The target is a DUF1653 domain-containing protein from Candidatus Woesebacteria.

Target sequence: MDHSTKKLDQQIAQAIQKVDIGGVYYHYKNSEKFYVVESVGFLEATEEVCVVYRALYDKGIVWVRTLENFIEKIGDTSRFVKVS

Starting antibody Fv, numbered sequentially along each chain: VH: QVQLLESGGKLVKPGGSLRLSCAASGFTLNDYNMIWIRQAPGKGLEWISYIVAGTDFKIYADSLMGRFTISRDNAKNSLYLQMNSLRTEDTAVYYCARLTLIDDEDTGETYVIKHWGQGTLVTVSS VL: DIVMTQSPLSLPVTPGEPASISCRSSQSLLNPDGSNRLEWYLQKPGQSPQLLIYLASNRFSGVPDRFSGSGSGTDFTLKISRVEAEDAGVYYCMQRLRFPQTFGGGTKVEIK

Modelled complex:
């Protein structure tokens, strides 16, 4: 049995508890620039969990950040704030 | 030339429904974030609904969630506000407005409400 | 919700004299990037609102330089250095820091 696969599965399960796939967020510096989280996955080289998200403005650039960076607290707010 | 023209405002009874329209000209409506703002007679301005450009993502004032629905029809270049279960406190002039991105070297990027329609009056009364 | 409070409610002004309008927010409008997310609008009689000031102090394109905005955090001021007849109307502040975005109650400027 591949123990590495079980660990990666657990990391994904934990990630989707912290970030909503399909959820819409804004960056704390501009509450009117929106992003949709399209998926979570791994950076292959490091096996870090990453969030793949797309801008809902301009050309819709797709961005990637580590999960830890995406959910990071900046003072009393999160780097990305879910809209609702 | 950017223009927004609201229509559909009229007298309706409490509990009734009404759909407001906002015809856009001089720009492609789907390329811009759009909002509805209302103003009760003799009162201030109230933001009520927001739709994100190029998407079906919508934001509503909490007190109005479930009764009002913002939408657009790209073929008609028009924005809509469907209002259900109307109450006397919904009596207002309703404005549609377009957000415009300003990219300033000193302040960075920000949205402002540059273009407003002329408004349409909704009266909810027995 | 962020409550926006304006004063005075009504402001009669003699043409050529200065005017000052206050806006206070229930929470700081200072964004982490250092900007204050506060706008000023003028609604002239029978018209829809028009933007005057964004980010607390930046004059929107085409707005006369007699209008100036200042303040930070929770306290903001719009000043008109020499009021003209066309400045009559209701002035609103608006916060755009977070949803729901909210307006002040308005200040009616009347020309005496």
């Amino acid at each position: 049995m591949d123990h590495s696969t079980k660990k990666l599965d657990q990391q994904i399960a934990q990630a989707i508890q912290k970030v909503d796939i399909g959820g819409v967020y804004y960056h704390y510096k501009n509450s009117e620039k929106f992003y949709v989280v399209e998926s979570v996955g791994f950076l292959e080289a490091t096996e870090e969990v990453c969030v793949v998200y797309r801008a809902l403005y301009d050309k819709g650039i797709v961005w990637v950040r580590t999960l830890e960076n995406f959910i990071e607290k900046i003072g009393d707010t999160s780097r990305f704030v879910k809209v609702s | 030339q950017v223009q927004l023209l609201e229509s559909g405002g009229k007298l309706v009874k409490p509990g009734g429904s009404l759909r407001l329209s906002c015809a856009a000209s001089g720009f492609t409506l789907n390329d811009y974030n759009m909002i509805w703002i209302r103003q009760a007679p003799g009162k201030g301005l109230e933001w009520i609904s927001y739709i994100v450009a190029g998407t079906d993502f919508k934001i509503y004032a909490d007190s109005l969630m479930g009764r009002f629905t913002i939408s657009r029809d790209n073929a008609k270049n028009s924005l809509y506000l469907q209002m259900n279960s109307l109450r006397t406190e919904d009596t207002a002039v309703y404005y549609c407005a377009r957000l415009t991105l300003i990219d300033d070297e000193d302040t960075g990027e920000t949205y402002v409400i540059k273009h407003w329609g002329q408004g349409t009056l909704v009266t909810v009364s027995s | 919700d962020i409550v926006m409070t304006q004063s005075p409610l009504s402001l009669p002004v003699t043409p050529g004299e200065p005017a000052s309008i206050s806006c206070r927010s229930s929470q700081s409008l200072l964004n982490p990037d250092g900007s204050n997310r506060l706008e000023w609008y003028l609604q002239k009689p029978g018209q829809s609102p028009q933007l005057l000031i964004y980010l607390a102090s930046n004059r929107f394109s085409g707005v006369p330089d007699r209008f100036s905005g200042s303040g930070s955090g929770t306290d903001f001021t719009l000043k008109i250095s020499r009021v003209e007849a066309e400045d009559a109307g209701v002035y609103y502040c608006m916060q755009r820091l977070r949803f729901p975005q909210t307006f002040g109650g308005g200040t009616k400027v009347e020309i005496k």

All structures and binding outcomes here are computed predictions, not laboratory measurements.

Problem: What does glycine do in place of light-chain Asn31, in CDR-L1?

Solution: Predicted binding is weaker, and the pose becomes uncertain. The asparagine packs against target Lys29 and hydrogen-bonds to its backbone. Glycine has no side chain for either job.

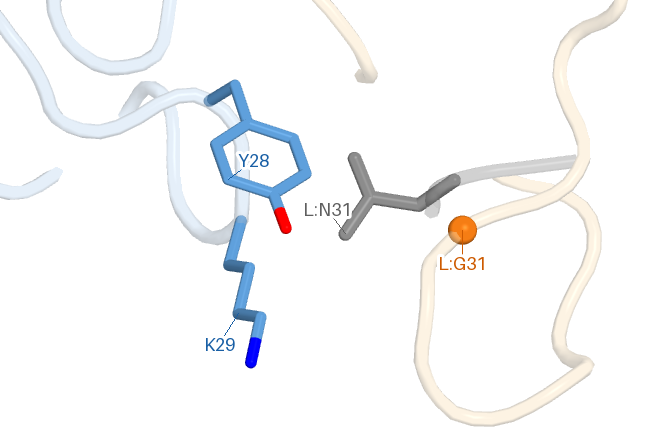
Glycine in place of light-chain Asn31 near target Tyr28 and Lys29, with the old side chain gray, the new residue orange and the target blue. Each close-up shows one of several predicted models, with close polar atoms joined by dashes; the text counts only contacts that most of the models share.

Problem: How does lysine fare in place of heavy-chain Tyr50, in CDR-H2?

Solution: The calculation disfavors it and finds no reliable pose. Tyrosine hydrogen-bonds to target Glu32 and packs against both it and Phe34. Lysine complements the glutamate's charge but probably cannot replace the ring.

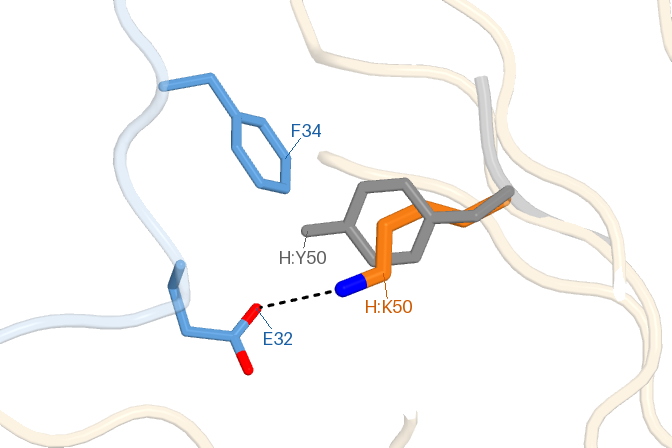
Lysine in place of heavy-chain Tyr50, near target Glu32 and Phe34.

Problem: What about asparagine in place of heavy-chain Thr55, in CDR-H2?

Solution: Predicted binding hardly changes, so the starting design stays. Both residues lie against target Leu56, and asparagine adds a hydrogen bond to its backbone. That bond may merely replace one to water.

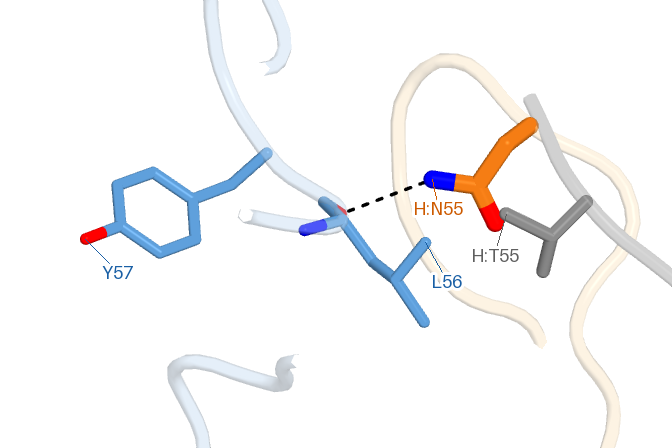
Asparagine in place of heavy-chain Thr55, near target Leu56 and Tyr57.

Problem: What happens with valine in place of heavy-chain Leu99, in CDR-H3?

Solution: Predicted binding is stronger, and this becomes the current lead. Leucine only grazes target Glu32, whereas valine packs against it. Heavy-chain Asn33 gains a hydrogen bond to the Glu32 backbone, and heavy-chain Tyr111 meets target Asn30 and Lys33, although light-chain Asn31 loses its bond to Lys29. A shorter side chain may let the target settle closer.

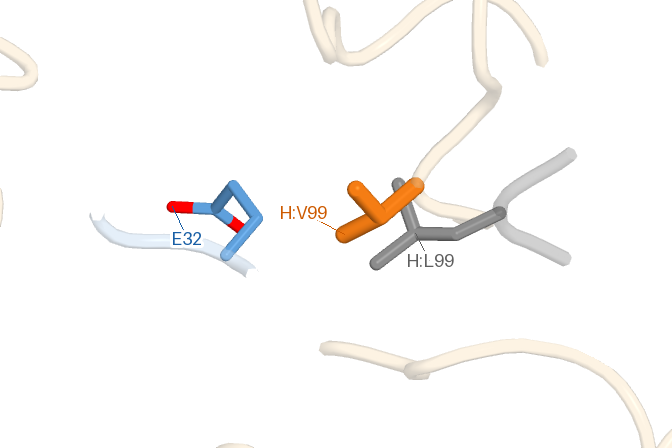
Valine in place of heavy-chain Leu99, near target Glu32.

Problem: What follows from valine in place of heavy-chain Ile59 (CDR-H2), together with histidine in place of light-chain Arg98 (CDR-L3)?

Solution: The pair is predicted to impair binding, leaving the pose in doubt. Isoleucine packs against target Phe34 and Val83, and arginine hydrogen-bonds to Thr77. Both replacements have less reach, but either could be responsible.

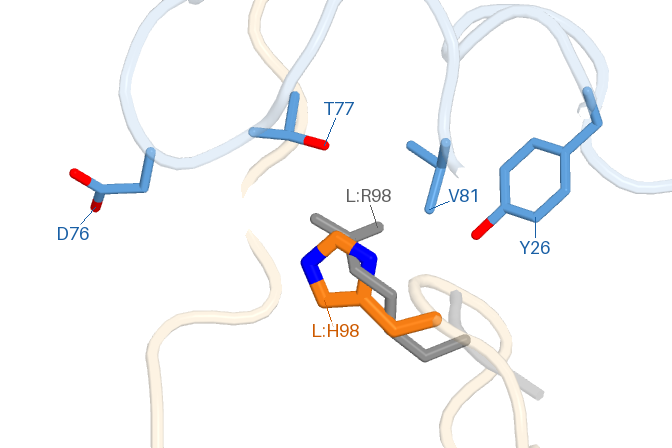
Histidine in place of light-chain Arg98, near target Asp76 and Thr77.

Problem: How does glutamate do in place of heavy-chain Val52, in CDR-H2?

Solution: Predicted binding is far weaker, with no dependable pose. Valine rests on target Phe34. In this lead, a charge beside that nonpolar ring and near Glu32 may be hard to accommodate.

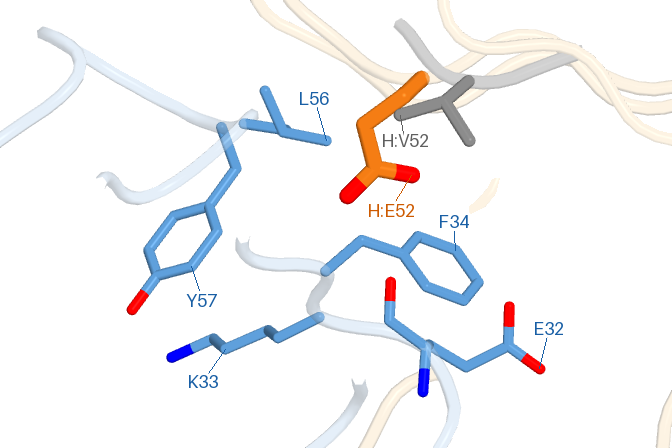
Glutamate in place of heavy-chain Val52, near target Glu32 and Phe34.

Problem: What does arginine do in place of light-chain Asp33, in CDR-L1?

Solution: It is strongly disfavored by the calculation, which cannot place the antibody reliably. Aspartate only brushes target Tyr28 and Lys29, so direct contacts explain little. Repulsion between arginine and Lys29 is plausible.

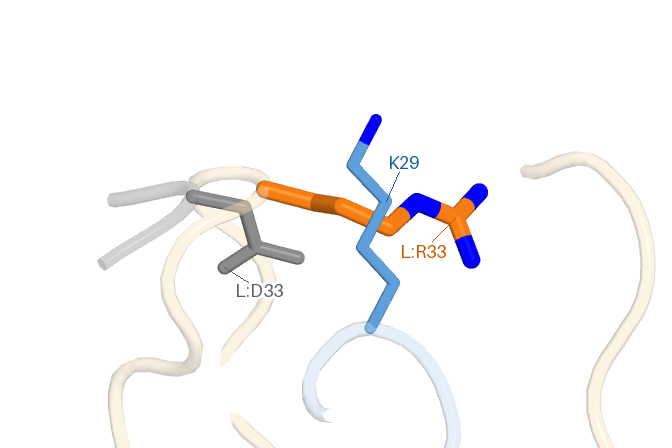
Arginine in place of light-chain Asp33, near target Lys29.

Problem: And asparagine in place of heavy-chain Val99, in CDR-H3?

Solution: Predicted binding is about level, and valine stays. Packing against target Glu32 gives way to a hydrogen bond with it, suggesting that compact size matters more here than polarity.

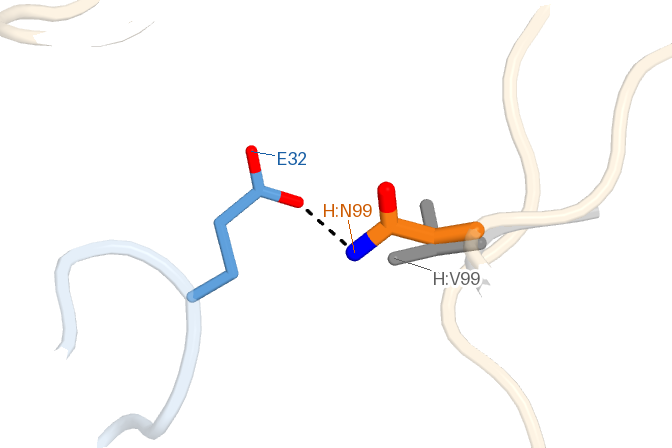
Asparagine in place of heavy-chain Val99, near target Glu32.

Problem: What comes of isoleucine in place of heavy-chain Phe57 (CDR-H2), with tyrosine in place of light-chain Asn31 (CDR-L1)?

Solution: This is a far poorer predicted binder, without a trustworthy pose. Phenylalanine covers target Val24, Val83 and Ser84, while asparagine now hydrogen-bonds to the Tyr28 backbone. Lost ring packing or a crowded loop could each contribute.

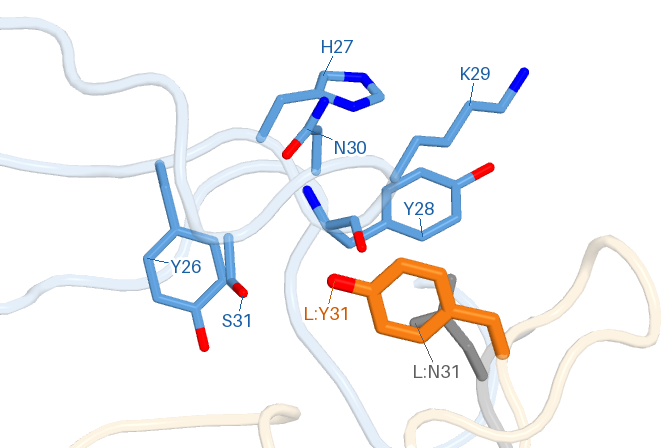
Tyrosine in place of light-chain Asn31, laid onto the lead's pose near target Tyr28 and Lys29.

Problem: What about histidine in place of heavy-chain Val52 (CDR-H2), with tyrosine in place of light-chain Pro32 (CDR-L1)?

Solution: Predicted binding is much weaker, and no clear pose emerges. Valine contacts target Phe34, and proline nestles against Tyr28, Ile74 and Thr77. Larger rings may not fit, though this round cannot separate the mutations.

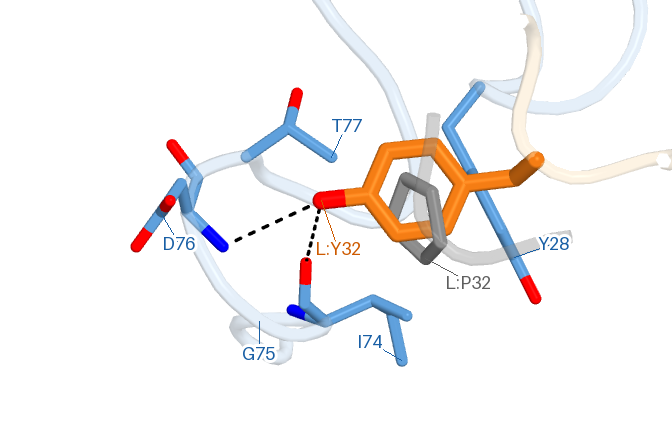
Tyrosine in place of light-chain Pro32, near target Tyr28, Ile74 and Thr77.

Problem: How does leucine fare in place of heavy-chain Ile59, in CDR-H2?

Solution: The calculation has no real preference, so isoleucine remains. Leucine keeps the contact with target Val83 but loses Phe34. Similar nonpolar bulk seems sufficient.

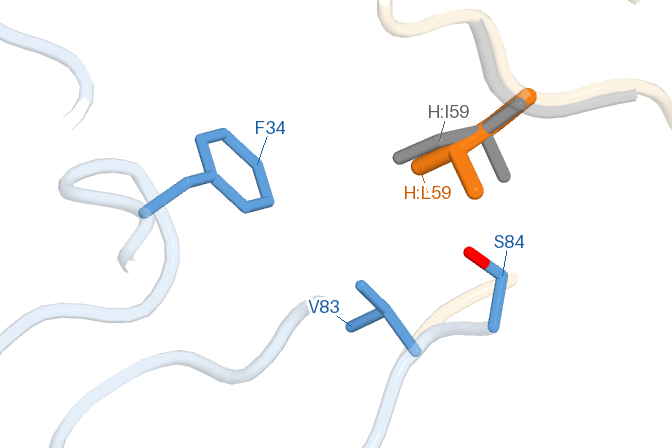
Leucine in place of heavy-chain Ile59, near target Phe34 and Val83.

Problem: What does tyrosine do in place of heavy-chain Asn33, in CDR-H1?

Solution: It is predicted to impair binding severely, and the pose is unresolved. Asparagine hydrogen-bonds to the backbone of target Glu32, an approach probably too close for a bulky ring.

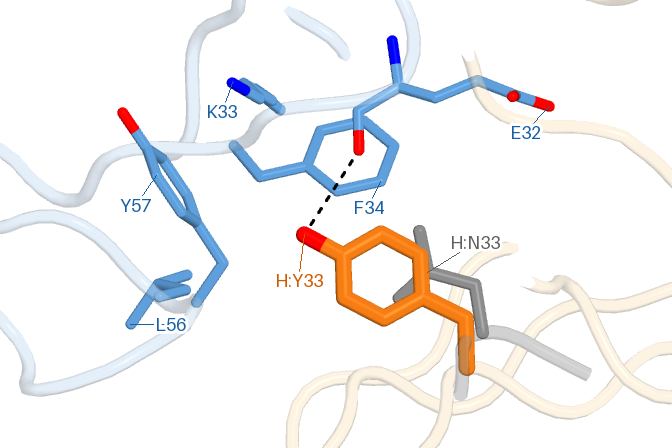
Tyrosine in place of heavy-chain Asn33, near target Glu32, Lys33 and Phe34.

Problem: What happens with phenylalanine in place of heavy-chain Tyr50, in CDR-H2?

Solution: Predicted binding is weaker. The ring still packs against target Glu32 and Phe34, but the hydrogen bond to Glu32 disappears, and heavy-chain Tyr111 leaves target Asn30. Taken with the lysine result, this suggests that both ring and hydroxyl matter.

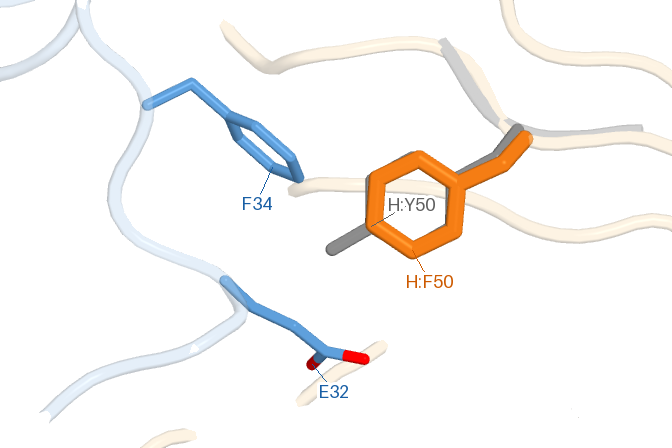
Phenylalanine in place of heavy-chain Tyr50, near target Glu32 and Phe34.

Problem: What follows from arginine in place of light-chain Leu97 and tryptophan in place of light-chain Phe99, both in CDR-L3?

Solution: The pair is a better predicted binder and becomes the current lead. Arginine keeps the backbone hydrogen bond to target Tyr26 and adds a salt bridge to Asp76. Tryptophan retains packing on Tyr26 and Phe34, reaches Val83, and hydrogen-bonds to the Ser31 backbone where phenylalanine only packed. Light-chain Arg98 also gains a bond to the Asp76 backbone. Either mutation could supply the benefit.

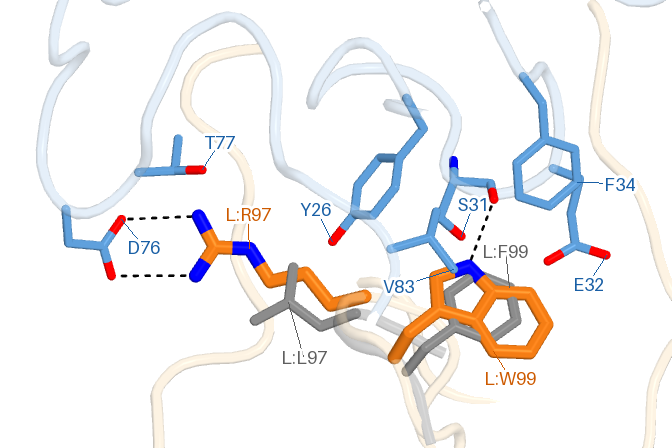
Arginine and tryptophan in place of light-chain Leu97 and Phe99, near target Tyr26, Ser31, Phe34 and Asp76.

Problem: What does arginine do in place of light-chain Gln101, in CDR-L3?

Solution: It is predicted to improve binding and is carried forward. Glutamine hydrogen-bonds to target Glu32; arginine forms a salt bridge there and bonds to Ser31's side chain and backbone. Heavy-chain Phe57 gains packing on target Phe34 and Leu56, while heavy-chain Glu109 and Tyr111 lose target Lys33. The new charge pairing probably outweighs those losses.

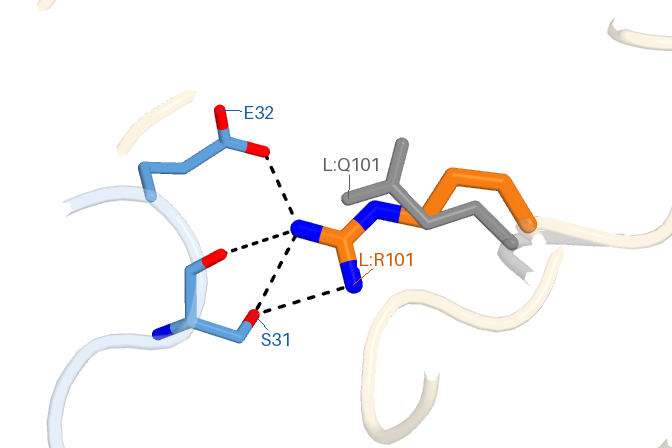
Arginine in place of light-chain Gln101, near target Ser31 and Glu32.

Problem: What about leucine in place of light-chain Trp99, in CDR-L3?

Solution: The calculation disfavors it, so tryptophan stays. Leucine still touches target Tyr26, Phe34 and Val83 but lacks the ring NH to bond with the Ser31 backbone. Heavy-chain Phe57 also loses target Phe34. Nonpolar contact alone seems to fall short.

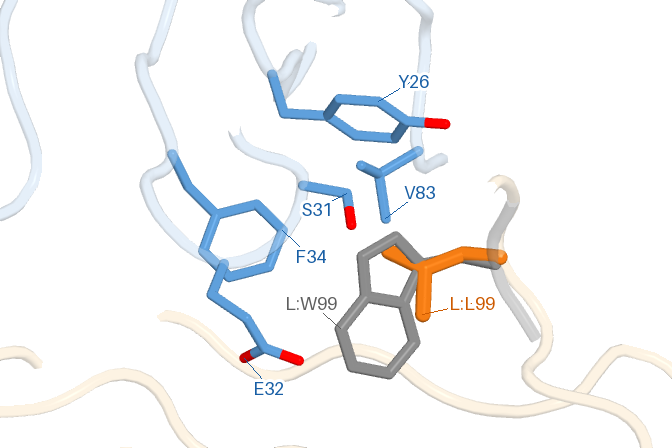
Leucine in place of light-chain Trp99, near target Tyr26, Ser31 and Phe34.

Problem: How do glutamate in place of heavy-chain Val52 and leucine in place of heavy-chain Ile59 fare together in CDR-H2?

Solution: Predicted binding is essentially unchanged, and neither is kept. Leucine preserves packing on target Phe34 and Val83, while glutamate only skims Phe34 and its neighbors. Heavy-chain Thr55 gains a bond to the target Leu56 backbone, and heavy-chain Asn33 loses its bond to Glu32. The contacts do not explain why glutamate is now tolerated; the strengthened light chain or the leucine may compensate.

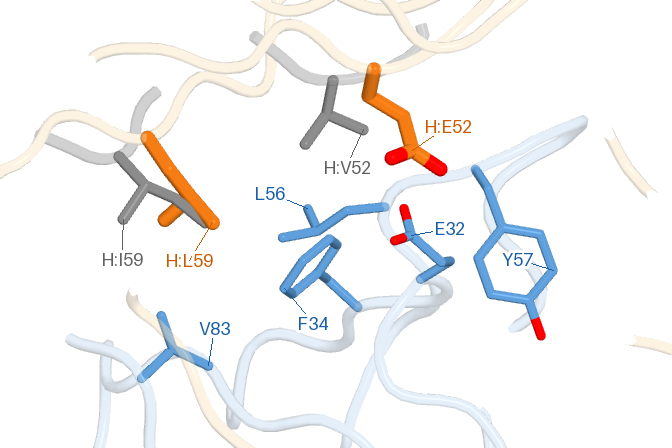
Glutamate and leucine in place of heavy-chain Val52 and Ile59, near target Phe34, Tyr57 and Val83.

Problem: What happens with asparagine in place of heavy-chain Ile113, in CDR-H3?

Solution: Predicted binding is stronger, making this the current lead. Neither residue touches the target consistently. Heavy-chain Val52 gains target Tyr57 and light-chain Arg98 gains Val81, while hydrogen bonds from heavy-chain Asn33 to Glu32 and from light-chain Arg101 to the Ser31 backbone disappear. These shifts offer no clear explanation, and the effect may be indirect, through loop shape.

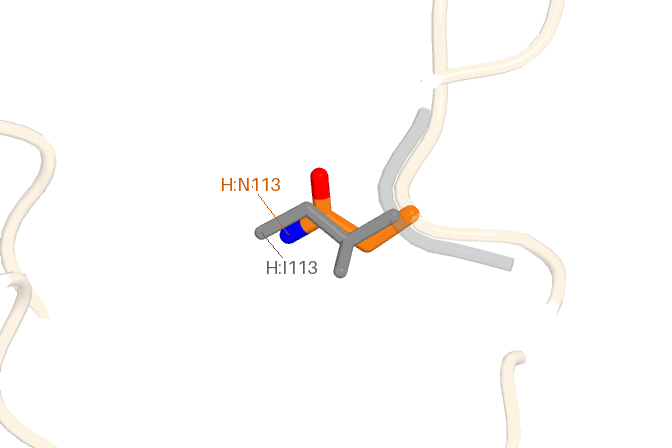
Asparagine in place of heavy-chain Ile113, with no target residue close enough to draw.

The best design overall carries heavy-chain Val99 and Asn113 with light-chain Arg97, Trp99 and Arg101. It is a far better predicted binder than the start, and its interface is modelled with confidence.

Final sequence: VH: QVQLLESGGKLVKPGGSLRLSCAASGFTLNDYNMIWIRQAPGKGLEWISYIVAGTDFKIYADSLMGRFTISRDNAKNSLYLQMNSLRTEDTAVYYCARVTLIDDEDTGETYVNKHWGQGTLVTVSS VL: DIVMTQSPLSLPVTPGEPASISCRSSQSLLNPDGSNRLEWYLQKPGQSPQLLIYLASNRFSGVPDRFSGSGSGTDFTLKISRVEAEDAGVYYCMQRRRWPRTFGGGTKVEIK

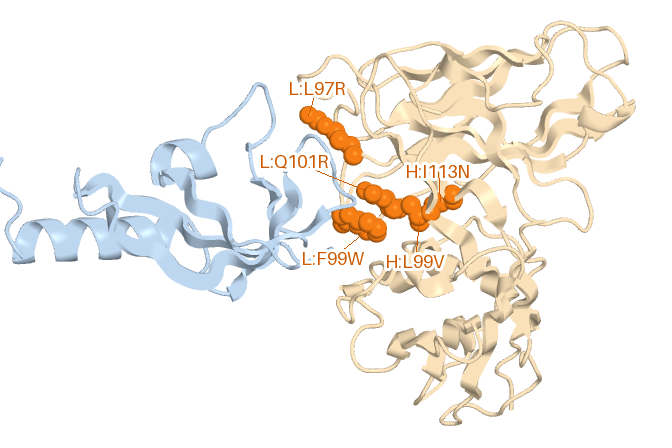
The final complex, with the target pale blue, the antibody pale orange and the changed side chains as orange spheres.

The predictions favor a binder that surrounds target Ser31 and Glu32 with hydrogen-bond donors and positive charge, supplied here by heavy-chain Tyr50 and light-chain Arg96 and Arg101. The target's nonpolar face of Tyr26, Phe34 and Val83 suits light-chain Trp99, which combines packing with a backbone hydrogen bond, alongside heavy-chain Phe57 and isoleucine or leucine at heavy-chain 59. Light-chain Arg97 complements target Asp76, though it is never tested alone. Compact residues are favored at heavy-chain 99, and asparagine over isoleucine at heavy-chain 113.

The calculations advise against removing the ring or hydroxyl of heavy-chain Tyr50, stripping the side chain from light-chain Asn31, putting a bulky ring at heavy-chain 33, or placing positive charge at light-chain 33 beside target Lys29. Glutamate at heavy-chain 52 is a risk that depends on the surrounding design.